The target was dihydrofolate reductase from Actinomycetes.

Target sequence: MIGLIWAQSSTGVIGSDGKLPWHLPEDLKHFRALTAGATVLMGRRTWESLPPRFRPLPGRRNLVLSRTPQQDAETFPDLASALAAVAGDVWVIGGAAVYRAALPVADRVEVTEIQERFDGDTYAPSVGRTPDSAGAWQESTTGLHYRFLTWSWI

Starting minibinder sequence: QEITVEEMEEARKKFKAKFSPVFSRIGMKEEEIDDIFRRYFTVAMMIADTKEEAERLMEEALEEFLEEAQ

Backbone model:
């Protein structure tokens, strides 16, 4: 199963200056629940954005798309070679270029939509259709409003 | 037991109160301190199963960062 997971603002922002522009603990819990025990796949910029102490992300097999070898991670020059190395579930966790590359082969897309607007420099890809399911809008302990969206091709 | 959202917020406040004065004393600006907490807290909470694990990961990561920054 090839899954894509991200959180975005109402205008499609997924990042600013290599970091999330918001604080949303409910999304962190959601991410952990979906990715626990799975392989995670990311681009070089996302890998480099991880604090050194958390690189690789513990408890998960970490695959990195890069033409330059990355210490402590399995590195692949392209998406196809990385996906061929995984027998189980894979979650693509960023960035925007890797999401765009993986979307045509995705079995599942999980998006946390944040109702509020944020300035940013990095944007989510367009899935190209409405979600198969949309959770109810919820209020975070931080005051943000969010919901979980799912697309499935399986 | 799995860490709750309330426990996540409690941990965030606890570690910010503990480490922000120390980071300020070594010359970090408020924006830089906030950035470190956001980045480290985000990842620790994305991977920790329990409150105890989350707090351990946060403390170890922030102390390591402090040692490297000095």

All structures and shifts in binding described here came from computation, not from measurement.

## Mutant 1: Ala44Gln

Ala44, in the binder's second helix, rested against the target's Phe54. With glutamine there, predicted affinity fell sharply. No reliable binding pose emerged, perhaps because a long polar side chain could not be accommodated beside the aromatic ring.

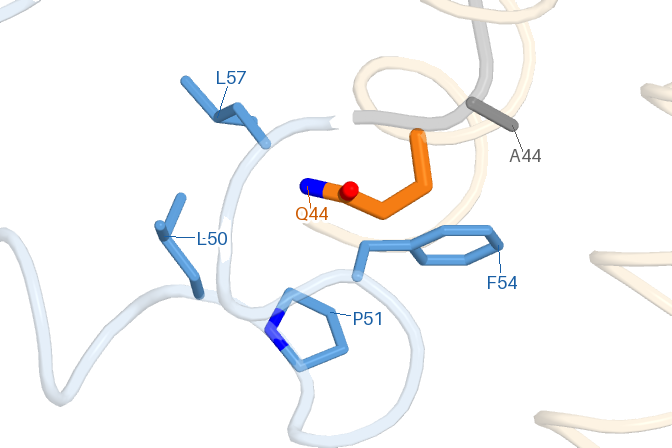
Ala44Gln near Leu50, Pro51, Phe54 and Leu57, with the old side chain gray, the new one orange and target residues blue. The close-ups each come from a single predicted structure, whose polar contacts are dashed; the description keeps to bonds found in a majority of the models.

## Mutant 2: Glu9Arg/Met46Val

Glu9, in the first helix, hydrogen-bonded to the target's His23 and lay against Pro25. Met46, in the second, contacted the target's Leu28 and Phe31, and its backbone bonded to Arg60. Predicted affinity dropped steeply, and the complex could not be modelled with confidence. Either the charge reversal or the shorter hydrophobic side chain could have been responsible.

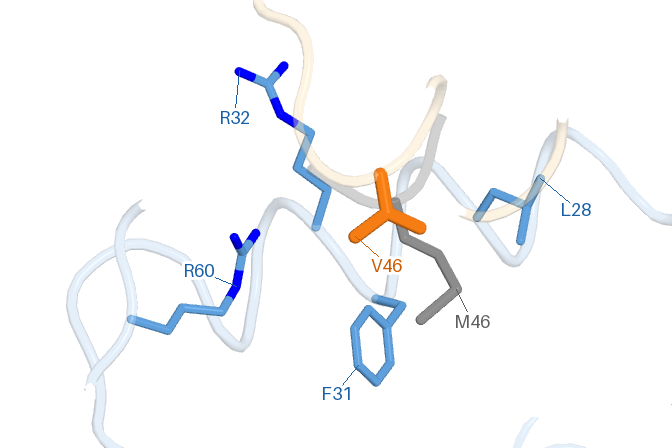
Met46Val beside the target's Leu28, Phe31, Arg32 and Arg60.

## Mutant 3: Arg39Gln/Thr42Val

In the second helix, Arg39 donated a hydrogen bond to the backbone of the target's Ser49, while Thr42 grazed Leu20 and Leu28. The pair lowered predicted affinity. Val42 settled against Leu28, but Gln39 lost the hydrogen bond, which may have outweighed the added packing.

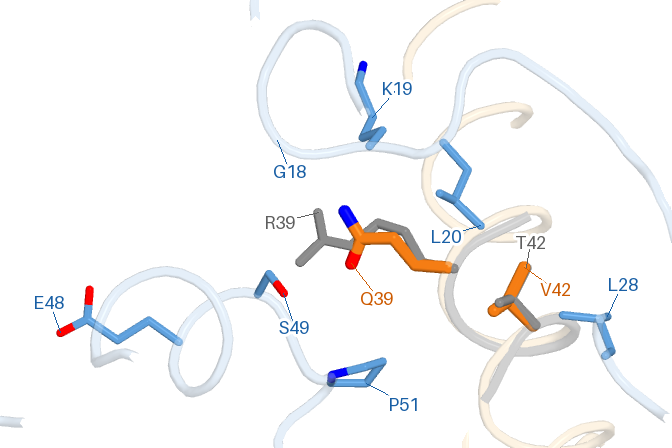
Arg39Gln/Thr42Val with the target's Leu20, Leu28, Ser49 and Pro51.

## Mutant 4: Met46Tyr/Ala48Asp

Met46 lay on the target's Leu28 and Phe31, and Ala48, in the loop after the second helix, bonded through its backbone to the target's Arg32. A large fall in predicted affinity followed, with no trustworthy pose. Tyrosine may have been too rigid for the methionine site, although the aspartate's effect could not be separated.

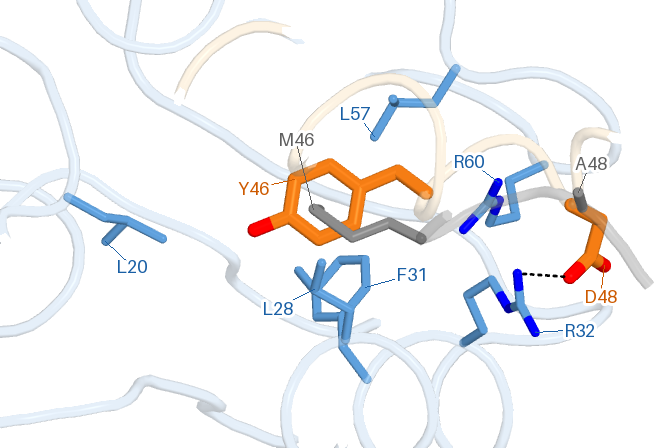
Met46Tyr/Ala48Asp near the target's Leu28, Phe31, Arg32 and Arg60.

## Mutant 5: Glu9Ala

This change removed the carboxylate that bonded to the target's His23, along with most of the side chain touching Pro25. Predicted affinity fell greatly, and the binder's placement became uncertain. Since nothing else was changed, Glu9 appeared to be an important anchor.

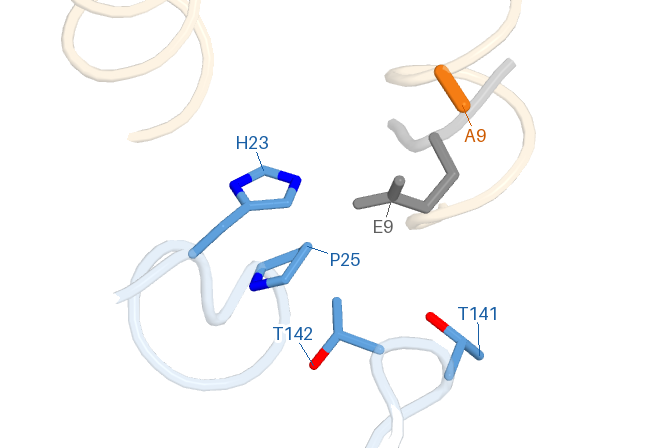
Glu9Ala beside the target's His23, Pro25 and Thr141.

## Mutant 6: Met45Trp/Met46Gln

Both methionines contacted the target's Leu28, and Met46 also reached Phe31. Predicted affinity declined. Trp45 only brushed Leu28 and Arg32, and the binder's Asp49 lost its salt bridge to Arg32. Gln46 still met Leu28 and Phe31, but a polar amide probably suited those hydrophobic partners less well.

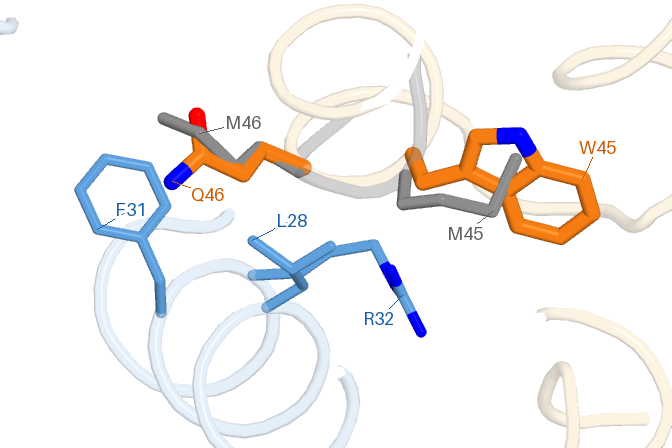
Met45Trp/Met46Gln with the target's Leu28, Phe31 and Arg32.

## Mutant 7: Thr4Gln

Thr4, just before the first helix, made only glancing contact with the target's Lys29. Glutamine reduced predicted affinity. It did form a hydrogen bond to Lys29, but the binder's Glu2 and Ala61 lost packing against Arg32 and Arg53, respectively. An exposed hydrogen bond, competing with water, may have offered little compensation.

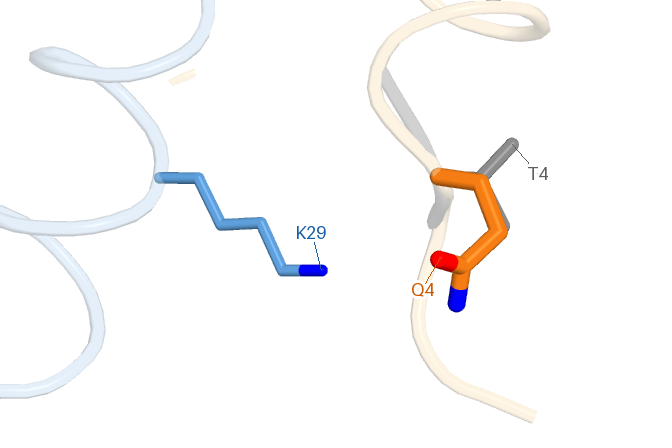
Thr4Gln beside the target's Lys29.

## Mutant 8: Met45Tyr

Met45 leaned on the target's Leu28. With tyrosine in its place, predicted affinity rose, and this mutant became the template. Tyr45 itself scarcely reached Leu28, so the benefit was probably indirect. The binder's Glu2 gained a salt bridge to the target's Lys29, and the backbone bond to Arg60 passed from Met46 to Ile47.

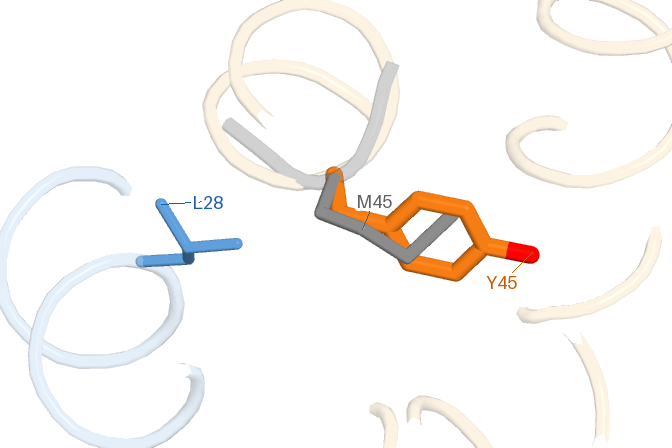
Met45Tyr beside the target's Leu28.

## Mutant 9: Ala44Asn

In the new template, Ala44 still sat against the target's Phe54. Asparagine caused a steep fall in predicted affinity and left no credible pose. Both amides had now fared badly, suggesting that the position needed a small or nonpolar side chain.

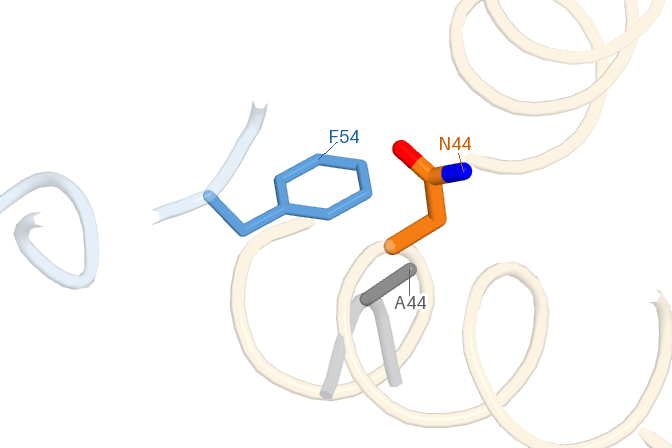
Ala44Asn beside the target's Phe54.

## Mutant 10: Asp35Gln/Arg38Ile

In the second helix, Asp35 formed a salt bridge with the target's Lys19, and Arg38 bonded to the backbone of Pro21. Predicted affinity was essentially unchanged, and the template was retained. Gln35 still lay against Lys19, while Ile38 skimmed Leu20 and Trp22. The two lost polar interactions may have contributed little, or the changes may have offset each other.

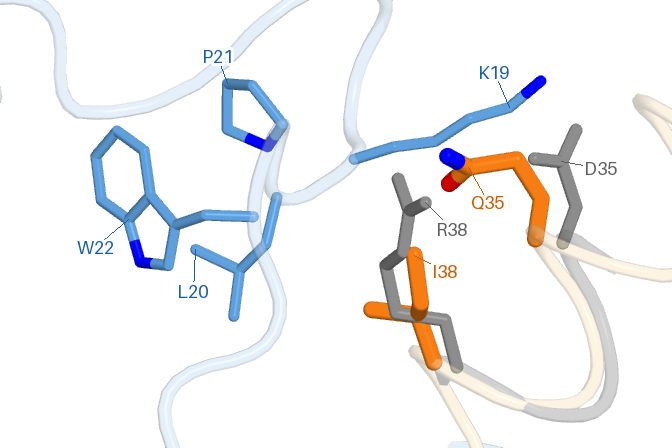
Asp35Gln/Arg38Ile with the target's Lys19, Leu20, Pro21 and Trp22.

## Mutant 11: Glu2Trp

Glu2, near the binder's amino terminus, lay against the target's Lys29 and formed a salt bridge with it. Predicted affinity plunged, and no dependable pose was found. A bulky, uncharged ring was presumably a poor substitute for an acid facing the target's basic Lys29 and Arg32.

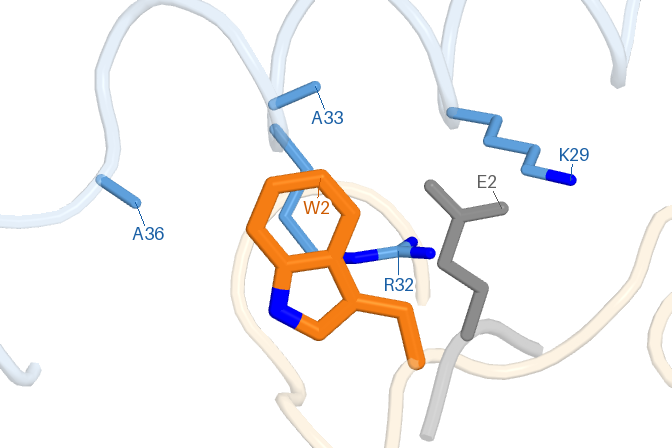
Glu2Trp near the target's Lys29, Arg32, Ala33 and Ala36.

## Mutant 12: Arg38His

Arg38, which bonded to the backbone of the target's Pro21, was this time changed alone. Predicted affinity rose sharply, and the mutant became the template. His38 nestled against Lys19 and hydrogen-bonded to the Leu20 backbone. The neighbouring Arg39 gained a bond to the target's Asp17 backbone and packed on Lys19 despite their like charges. A compact, largely neutral ring probably let the helix sit more snugly against this target loop.

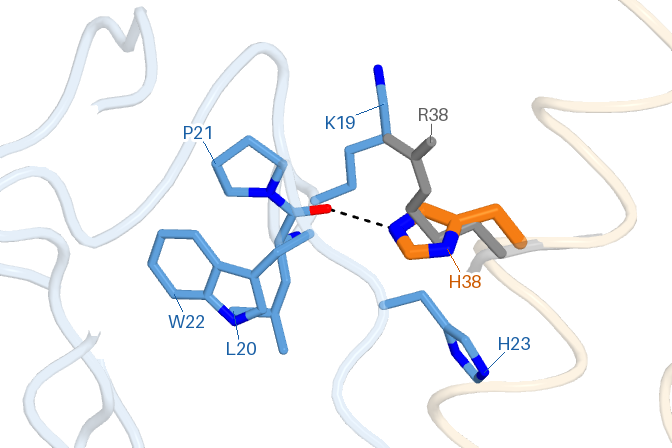
Arg38His among the target's Lys19, Leu20, Pro21, Trp22 and His23.

## Mutant 13: Glu9Asn/Thr42Tyr

Glu9 held the target's His23, whereas Thr42 lay at the fringe of Leu20 and Leu28. The result was a large fall in predicted affinity. Tyr42 contacted both leucines, but Asn9 bonded to the target's Thr141 instead of His23, and the binder's Arg39 left Lys19. The loss of Glu9 was a plausible cause, given Glu9Ala, though the tyrosine may have contributed.

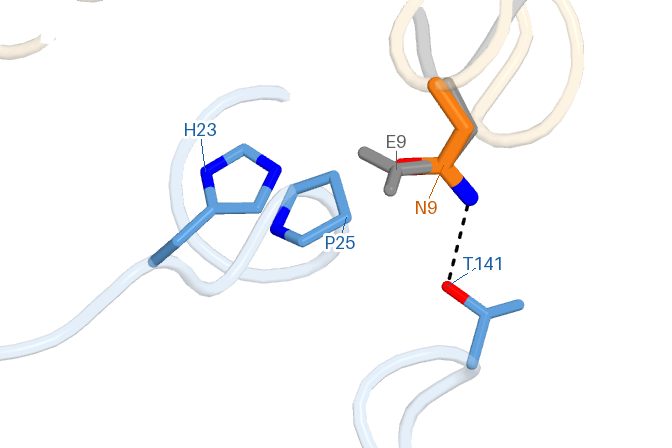
Glu9Asn with the target's His23, Pro25 and Thr141.

## Mutant 14: Met8Phe

Met8, in the first helix, spanned the target's Pro25, Leu28 and Lys29. Phenylalanine sent predicted affinity far down. Its ring lay on His23 and Pro25, away from Leu28, while the binder's Tyr45 moved onto Pro25 and Leu28. The two aromatic side chains may have been competing for the same surface.

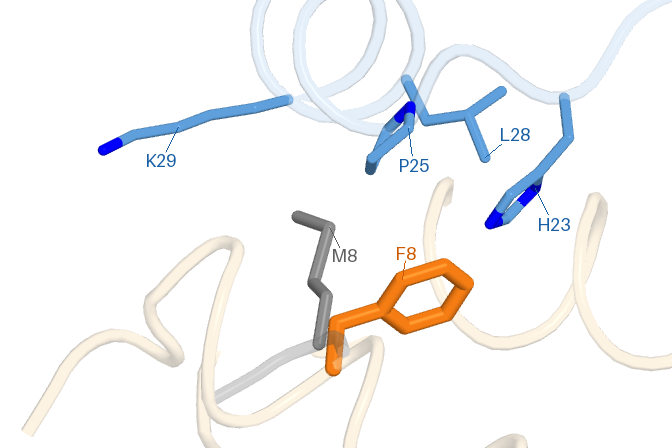
Met8Phe near the target's His23, Pro25, Leu28 and Lys29.

## Mutant 15: Met46Phe

Met46 still contacted the target's Leu28 and Phe31. Predicted affinity fell heavily, without a convincing pose. This single change preserved hydrophobicity, so shape seemed to matter as well: flexible methionine could probably fit where a rigid ring could not.

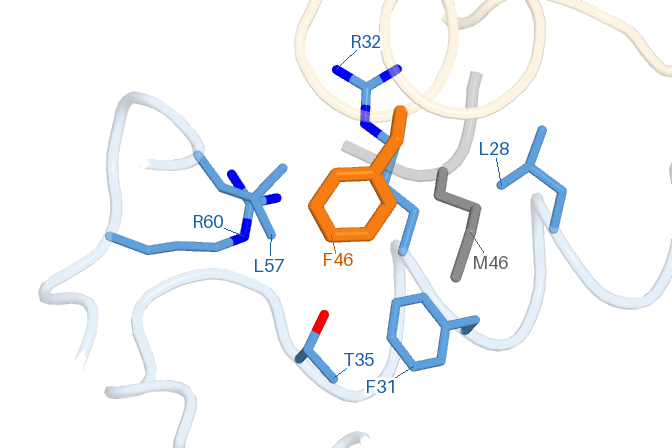
Met46Phe among the target's Leu28, Phe31, Arg32, Leu57 and Arg60.

## Mutant 16: Glu2Ile/Met8Tyr

Glu2 formed salt bridges with the target's Lys29 and Arg32, and Met8 covered Pro25, Leu28 and Lys29. Predicted affinity was much lower. The binder's amino end shifted, placing Ile2 on Pro25, Glu26 and Thr141 and displacing Val5 from them, while Tyr8 met His23. Losing the acid and adding a ring while Tyr45 remained could both have played a part.

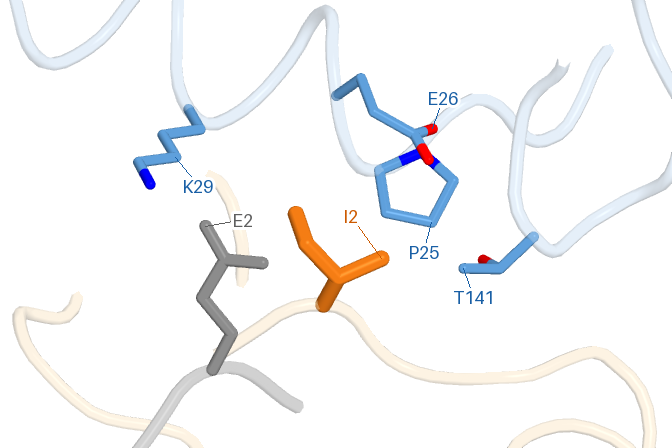
Glu2Ile with the target's Pro25, Glu26, Lys29 and Thr141, the old binder laid onto the new pose.

## Mutant 17: Met8Phe/Tyr45Gly

Met8 lay across the target's Pro25, Leu28 and Lys29, and Tyr45 touched Leu28 only lightly. Together the changes raised predicted affinity, giving a new template. Phe8 now rested on Pro25 and Leu28, and the Gly45 backbone bonded to the target's Arg32. The binder's Arg12 also bonded to His23, and its Glu64 paired with Arg53. Since Met8Phe alone had fared badly, removing the tyrosine apparently made room for the ring, although Tyr45Gly was not tested by itself.

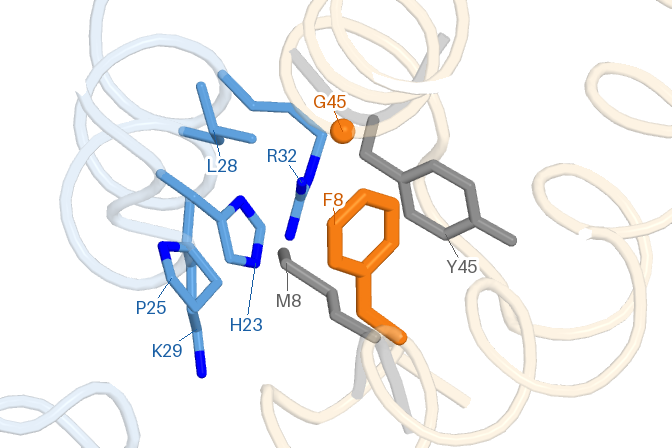
Met8Phe/Tyr45Gly with the target's His23, Pro25, Leu28, Lys29 and Arg32.

## Mutant 18: His38Leu

His38 rested on the target's Lys19 and bonded to the Leu20 backbone. Leucine brought a large fall in predicted affinity. Unable to form that hydrogen bond, it contacted His23 instead, and the binder's amino end shifted, breaking the salt bridge from Glu2 to Arg32. The advantage of histidine over leucine therefore seemed to depend on its polar ring.

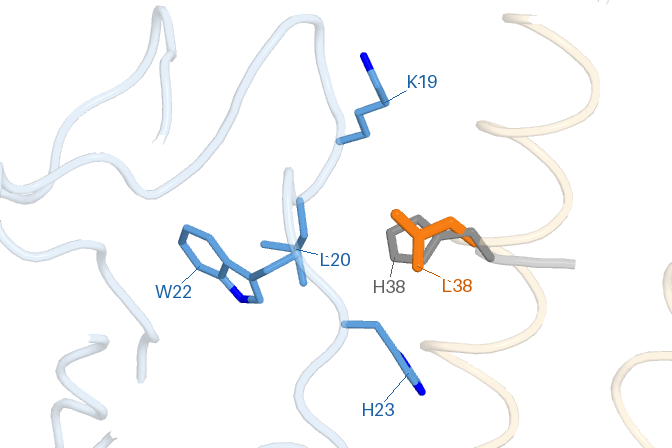
His38Leu near the target's Lys19, Leu20, Trp22 and His23.

## The design and its target

The best design was mutant 17, carrying Met8Phe/Arg38His/Tyr45Gly, with glycine where the starting binder had Met45. Its interface was modelled with confidence, and its predicted affinity was far above that of the start.

Final sequence: QEITVEEFEEARKKFKAKFSPVFSRIGMKEEEIDDIFHRYFTVAGMIADTKEEAERLMEEALEEFLEEAQ

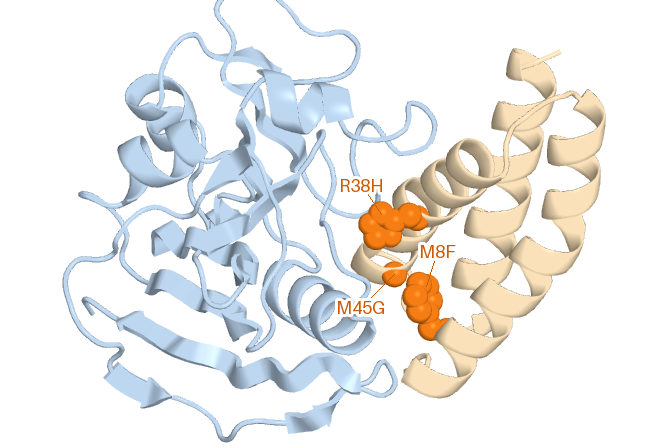
The final complex, with the target pale blue, the binder pale orange and side chains that differ from the start as orange spheres.

The predictions favored hydrophobic side chains of well-matched shape: Met46 against the target's Leu28 and Phe31, and Phe8 against Pro25 and Leu28 when position 45 was glycine. The binder's Tyr40, Val43, Ile47, Leu57 and Ala61 covered the target's Phe54, though none was varied. Among polar residues, the predictions favored Glu9 at the target's His23, histidine at position 38 for the Lys19–Leu20 loop, and an acid at position 2 facing Lys29 and Arg32. They argued against amides in place of Ala44, a ring in place of Met46, and aromatic residues at both 8 and 45, and they did not reward new contacts gained at the expense of established ones.